# Substitutions in a minibinder against a chagasin domain protein

The binder covered a loop-rich surface of the proteinase inhibitor I42 chagasin domain-containing protein from Coriobacteriia. A short proline-threonine-threonine turn lay in the middle, flanked by a loop tryptophan and by strands bearing glutamate, phenylalanine and histidine.

Target sequence: MAAFVAFAVGCSAAPGSEVQIAEGSAEFSQSNLVVKLDANPTTGYEWTFQIDGSAVQPDGDEFVPASDGAQPKTGEGGVHTFNFKADGSGEATLTFTYARSWEASDSDKSVVLHATVENGAFTQVEEQA

Starting binder, 92 residues: MEGREMSDHIDELSDEELDRLEEKHGEDFPGVGMYIKAVKEYRRNPSPEIDEKIRKMRDFFRRQQKYMLRYLHKYGELPESLEEHYDYLERQ

Computed backbone of the complex, before any changes:
């Protein structure tokens, strides 16, 4: 009886550890935040980010084509994954911009996340409308 | 002979090289098409604005090449001509 129980409910009821966002997904656990954004750099577009606040630090990124990596095809779209680490305590705003670095367009996209960090761990991450 | 300092960017690719690059990759990489157009416009009518746009495009292509090298390494296929770049990235 205990097996169905508190652990499953607790994990599924841990709101804010997985975050739905318009252009992909994000999830956080302990000191790590992972943001995955749909991208197609053959168009000249790319995701970049800026962080306002020192409680969140970049921890690397990579792009993975949609072909699941078995036989990559030049020019295909995929997912750009950004990793972040919590540092100290405080709040931070992460602004992701999908744009061409050489020209602005009405087709540009943005995703804004607000993060709260306590003692080196993410406690809340949410997309700002 | 004028514009020798400015020509460091446009002397890297001849008009023939630009046309071959566009023909080979232009349909699959619309960004390459934009780059070629910007370089040709710079050659016809140089300006600081177009020069800055070209620099941003080149920086973009360097970032994409970095992701491509990591991708090929993940699949165990790393051309010898790129190994020194991989070693450099590992030391960063």
């Amino acid at each position: 009886m205990a097996a169905f129980v508190a652990f499953a409910v607790g994990c599924s009821a841990a709101p804010g550890s997985e975050v739905q966002i318009a252009e992909g997904s994000a999830e956080f656990s302990q000191s790590n935040l992972v943001v995955k954004l749909d991208a197609n750099p053959t168009t000249g577009y790319e995701w970049t980010f800026q962080i306002d606040g020192s409680a969140v630090q970049p921890d690397g990124d990579e792009f993975v084509p949609a072909s699941d990596g078995a036989q990559p095809k030049t020019g295909e779209g995929g997912v750009h994954t950004f990793n972040f680490k919590a540092d100290g305590s405080g709040e931070a705003t992460l602004t992701f911009t999908y744009a061409r670095s050489w020209e602005a367009s009405d087709s540009d996209k943005s995703v804004v996340l607000h993060a709260t960090v306590e003692n080196g761990a993410f406690t809340q991450v949410e997309e700002q409308a | 002979m004028e514009g020798r300092e400015m020509s460091d960017h446009i002397d890297e690719l001849s008009d023939e090289e630009l046309d071959r690059l566009e023909e080979k990759h232009g349909e699959d990489f619309p960004g390459v098409g934009m780059y070629i157009k910007a370089v040709k416009e710079y050659r016809r009518n140089p300006s600081p604005e177009i020069d800055e746009k070209i620099r941003k495009m080149r920086d973009f292509f360097r970032r994409q090449q970095k992701y491509m090298l990591r991708y090929l390494h993940k699949y165990g296929e790393l051309p010898e001509s790129l190994e020194e770049h991989y070693d450099y990235l590992e030391r960063q």

All structures were computer models, and effects on binding were predicted from them rather than measured. Each variant was compared with the parent, the best design up to that point, and its substitutions were kept only where stated. Residues belong to the binder unless marked as the target's.

1. F29->E, M57->Q and F60->L replaced a loop residue resting on target T42 and T74 and two helix 4 residues against target W102. F60 also met target P41, G44 and E46. The variant scored far below the parent. It could not be placed reliably on the target, perhaps because so much nonpolar surface went at once.

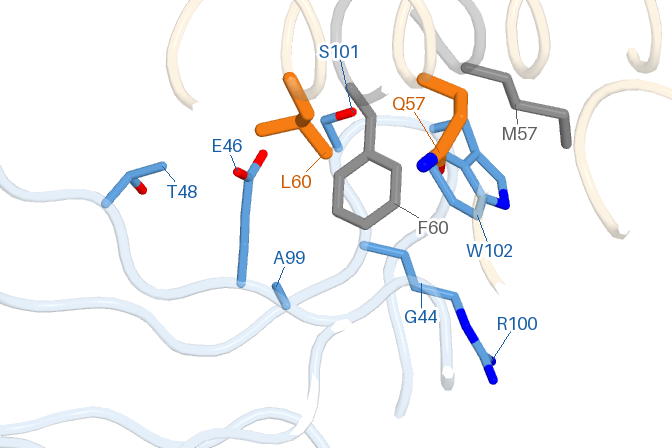
F60->L and M57->Q laid onto the parent's pose near target E46 and W102, with old side chains gray, new ones orange and target residues blue. In every panel, a dashed line is a polar contact in that particular model; the description keeps to bonds found in a majority of the models.

2. K53->E, M57->R and F60->I changed three helix 4 residues surrounding target W102. Predicted affinity decreased sharply. No dependable binding arrangement emerged; new charges and a missing ring plausibly made a poor seat for tryptophan.

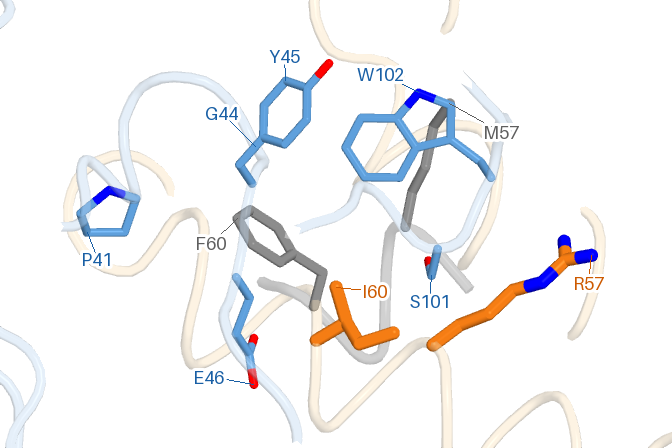
F60->I and M57->R near target P41, E46 and W102.

3. P30->Q altered a helix 3 contact with target T42 and T43, and M57->L a contact with target W102. The pair was predicted to be neutral. Q30 hydrogen-bonded to target R100 and the target T42 backbone, while G31 lost its backbone bond, suggesting an even trade. L57 preserved the tryptophan contact.

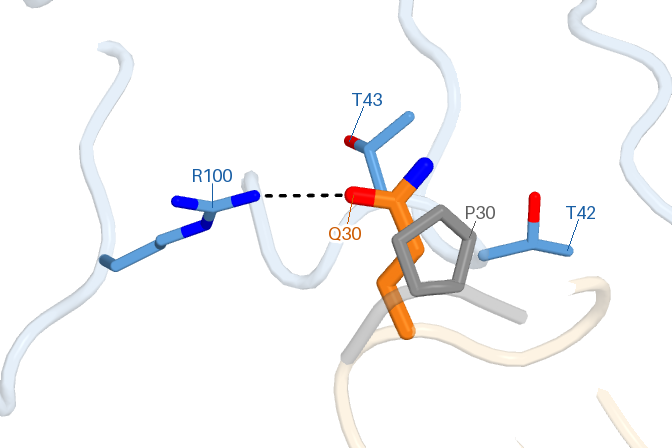
P30->Q beside target T42, T43 and R100.

4. K56->M replaced a helix 4 lysine lying along target S101 and W102. The variant scored level with the parent. Methionine retained only the tryptophan contact, so the lysine's long hydrocarbon stem probably mattered more than its charge.

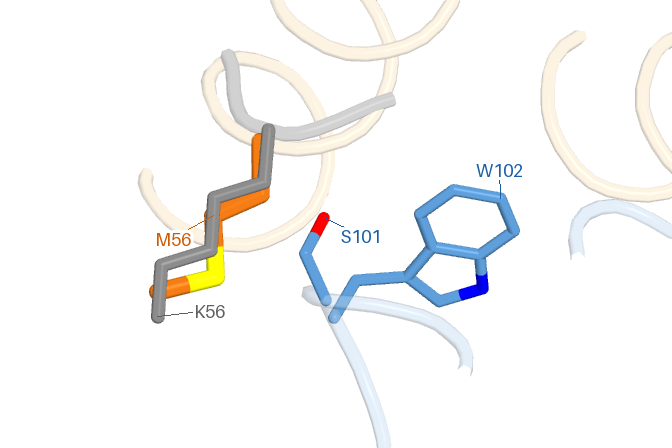
K56->M beside target S101 and W102.

5. Q64->I changed a helix 4 residue adjoining target P41. Predicted affinity was essentially unchanged. Isoleucine only grazed the proline, apparently adding hydrophobicity without useful packing.

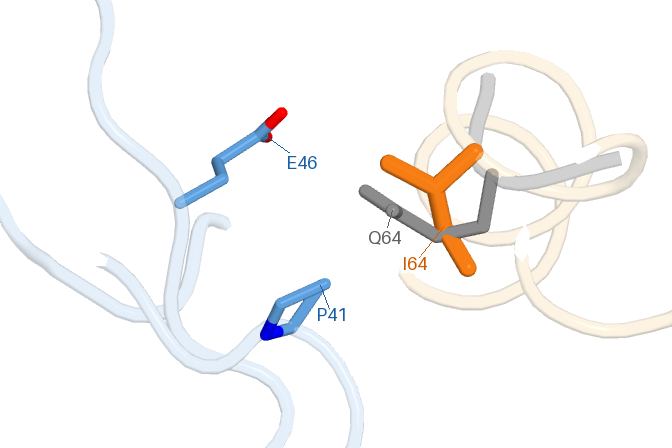
Q64->I near target P41 and E46.

6. F29->Y added a hydroxyl to the loop ring on target T42 and T74, and Y75->V shortened a helix 4 residue touching target G69. The variant outperformed the parent in silico and replaced it. Y29 stayed against target T42, while V75 had no stable partner. The gain may have been indirect, since Q64 now hydrogen-bonded to target E46 and K74 formed a salt bridge with target E62.

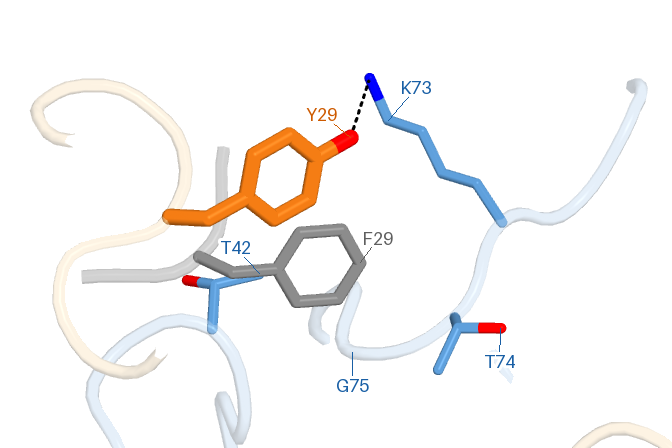
F29->Y near target T42, T74 and G75.

7. Y71->E removed a helix 4 ring that touched target V64 and P65 and hydrogen-bonded to target D68. Predicted affinity increased, and the substitution was carried forward. The binder shifted, and E71 hydrogen-bonded to the backbone of target G75. Y67 left target D61 and H80 for target P41, T42 and P65, a reseating that may explain the benefit.

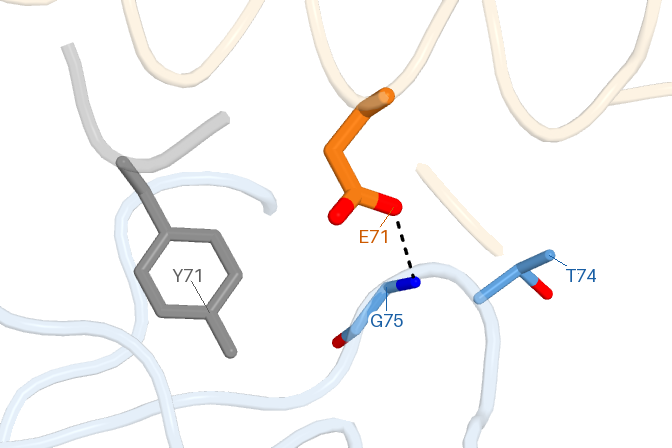
Y71->E near target T74 and G75, with the old binder laid onto the new pose.

8. Y29->F, P30->R and M34->F changed the loop and helix 3. Y29 had touched target T42 and G75, P30 target T43, and M34 target R100, W102 and E103. The combination was predicted to be strongly deleterious. F29 disengaged, R30 only brushed target T42, and F34 kept just target W102. This edge of the interface seemed to loosen, though no single substitution could be blamed.

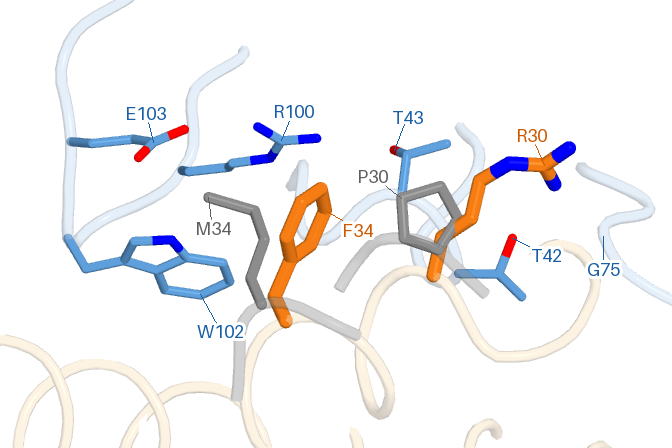
M34->F and P30->R near target T42, T43, R100 and W102.

9. D28->S changed a helix 2 residue in marginal contact with target T42, and K56->W enlarged the residue along target S101 and W102. The variant underperformed badly in silico. Both positions kept their partners, so the contacts did not explain the loss.

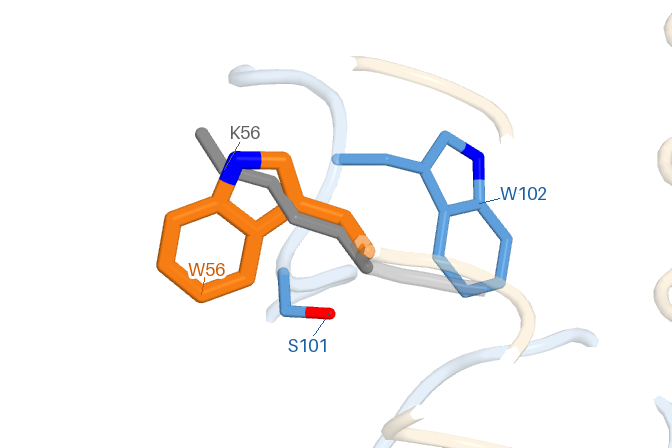
K56->W beside target S101 and W102.

10. F60->T and Y67->K removed two helix 4 rings. F60 had covered target P41, G44, E46 and W102; Y67 had met target P41, T42, F63 and P65 and hydrogen-bonded to the target E76 backbone. Together they were expected to hurt greatly. In a shifted pose, T60 hydrogen-bonded to target S101 and K67 formed a salt bridge with target D61. These polar links apparently could not replace broad aromatic packing.

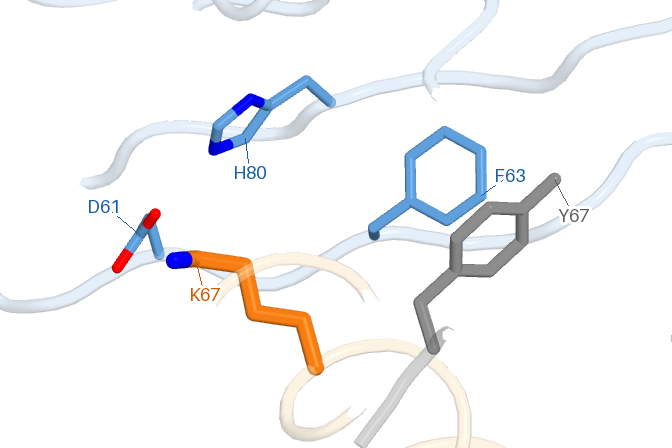
Y67->K near target D61, F63 and H80, with the old binder laid onto the new pose.

11. M34->Q put an amide where methionine lay against target R100, W102 and E103. It scored below the parent. Q34 hydrogen-bonded to the latter two, but those bonds may not have repaid the cost of stripping water from the amide.

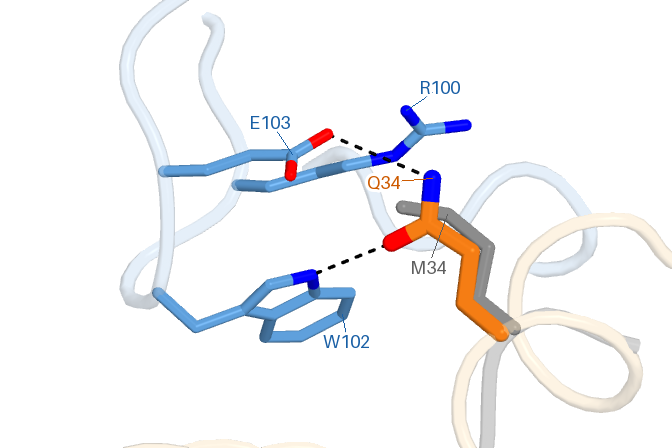
M34->Q beside target R100, W102 and E103.

12. Y29->F, Q64->F and M68->I came together. Y29 had touched target T42 and G75, Q64 had met target P41 and hydrogen-bonded to target E46, and M68 in helix 4 had no lasting contact. The set was predicted to be beneficial, and the variant became the parent. F64 spanned target P41, E46, F63 and H80, I68 reached target P41, and F29 rested on target T42 and T74. Fuller nonpolar coverage probably helped, even as E71 traded its hydrogen bond for contact with target T42.

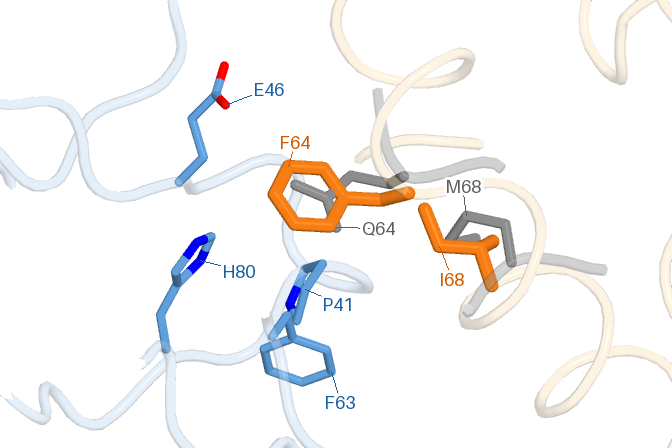
Q64->F and M68->I near target P41, E46, F63 and H80.

13. M57->W enlarged a side chain that leaned on target W102. Predicted affinity decreased. W57 touched target G44 and W102, but F60 lost its own contact with that tryptophan, suggesting that the new ring crowded a useful neighbor.

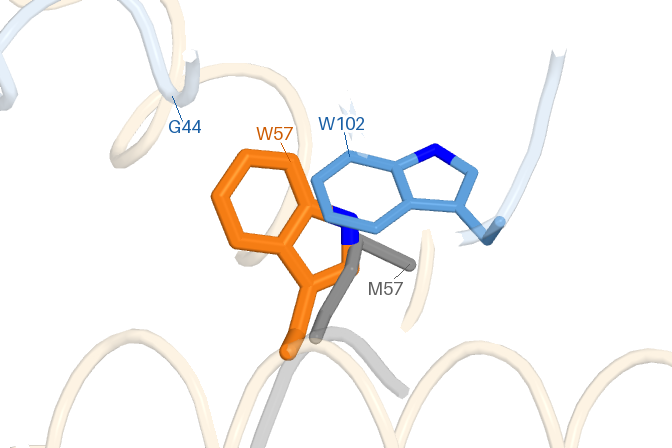
M57->W beside target G44 and W102.

14. G31->K replaced a helix 3 glycine skimming target T42, T43 and G44, while K56->T shortened the residue along target S101 and W102. The variant scored far below the parent. K31 reached target G44 and W102, but K53, T56 and F60 were all off that tryptophan. Disrupted packing around it was the likely cause.

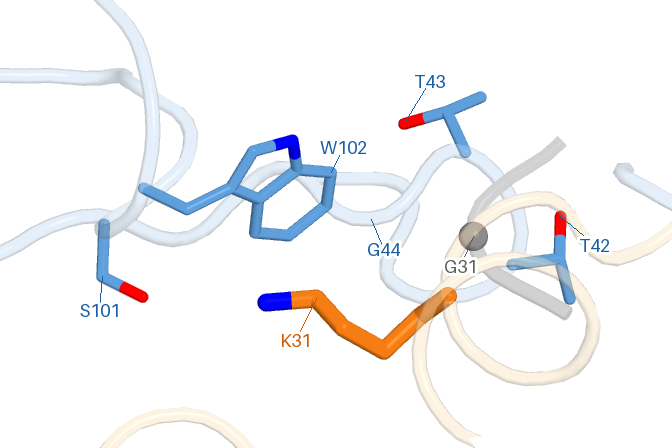
G31->K near target T42, G44 and W102.

15. M34->S trimmed the methionine touching target R100 and W102. This was predicted to be neutral. Serine made no persistent contact, implying that the methionine's packing was dispensable here. Unlike glutamine, serine may have been short enough to stay hydrated.

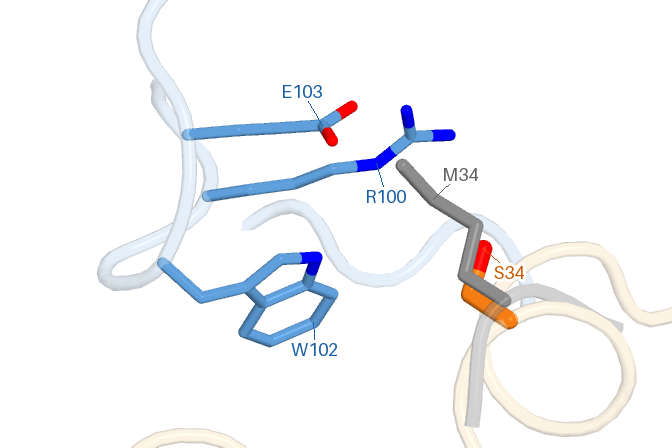
M34->S near target R100, W102 and E103.

16. M57->V altered a contact with target W102, and F64->Y added a hydroxyl to the ring on target P41, E46, F63 and H80. Predicted affinity decreased steeply. Both positions kept their partners, and Y64 even hydrogen-bonded to target E46. Although F29 lost target T74, the contacts offered no clear explanation.

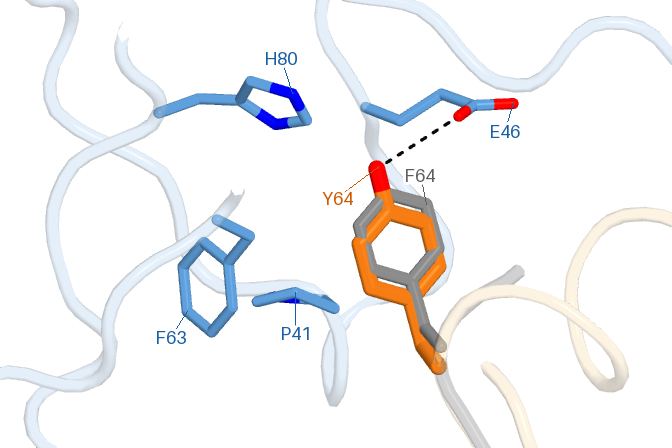
F64->Y among target P41, E46, F63 and H80.

17. G31->F replaced the glycine near target T42, T43 and G44, and K74->Q a helix 4 lysine grazing target S67, Q71 and P72. The variant matched the parent in silico. F31 made a backbone hydrogen bond with target T42 and touched target G44 and W102, while Q74 met target P72. Position 31 apparently had room for a ring, though the added contacts brought no net gain.

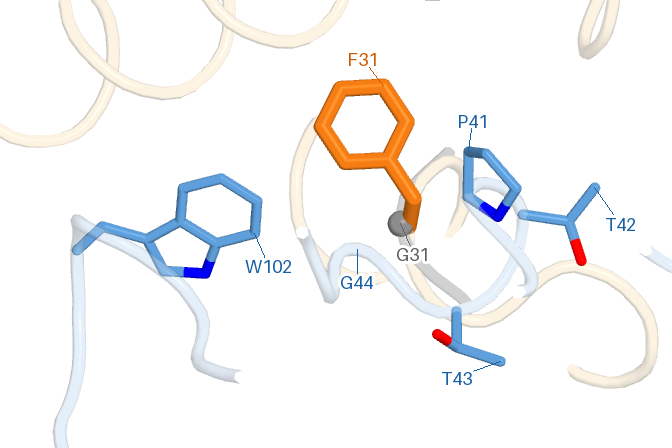
G31->F near target T42, G44 and W102.

18. H85->F changed a helix 5 residue with no sustained target contact. It was expected neither to help nor to hurt. Phenylalanine also stayed clear of the target, which probably accounted for the result.

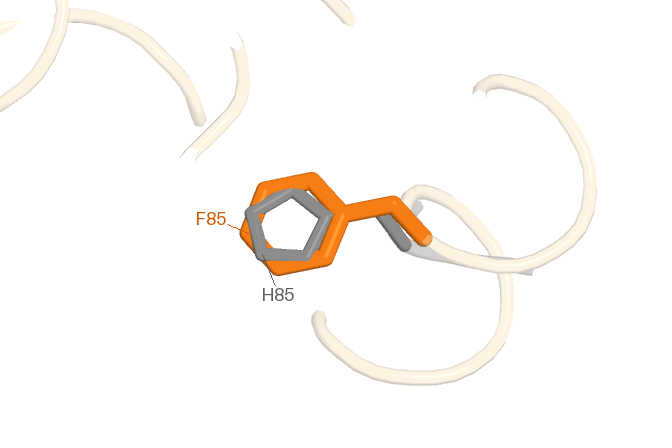
H85->F, with no target residue close enough to show.

The best design was variant 12, which scored far above the start and had a confidently modelled interface. It carried Q64->F, M68->I, Y71->E and Y75->V, with position 29 back at phenylalanine.

Final sequence: MEGREMSDHIDELSDEELDRLEEKHGEDFPGVGMYIKAVKEYRRNPSPEIDEKIRKMRDFFRRFQKYILRELHKVGELPESLEEHYDYLERQ

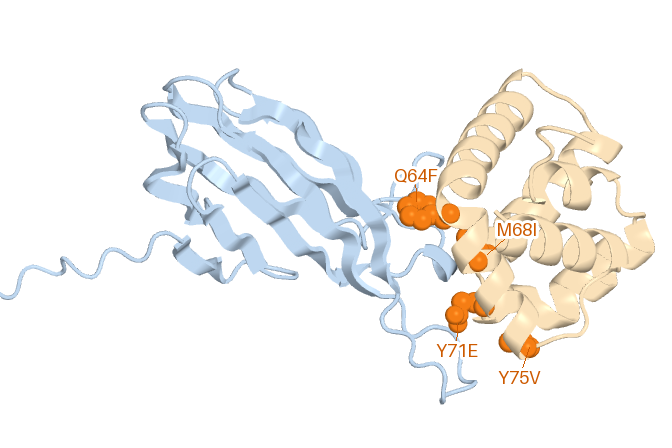
The final complex, with the target pale blue, the binder pale orange and side chains that differ from the start as orange spheres.

The predictions favored an aromatic face on helix 4, with F60, F64 and Y67 gathered around target P41 and supported by I68. R63 paired with target E46, while F29 and P30 covered target T42 and T43. Glutamate was preferred to tyrosine at 71, the only gain traced to a single substitution. Around target W102, the favored side chains were long and flexible, as in K53, K56 and M57. Methionine at 56 was tolerated, as was leucine at 57 in a paired change.

The predictions disfavored tryptophan at 57 and glutamine at 34, although serine at 34 was acceptable. The largest losses came from combinations, so their members remained only suspects: replacing F60 or Y67, polar or beta-branched residues at 57, tryptophan or threonine at 56, arginine at 30, lysine at 31, phenylalanine at 34 and tyrosine at 64 were chief among them. Extra hydrogen bonds were an unreliable guide, and the models generally favored keeping nonpolar packing intact around target P41 and W102.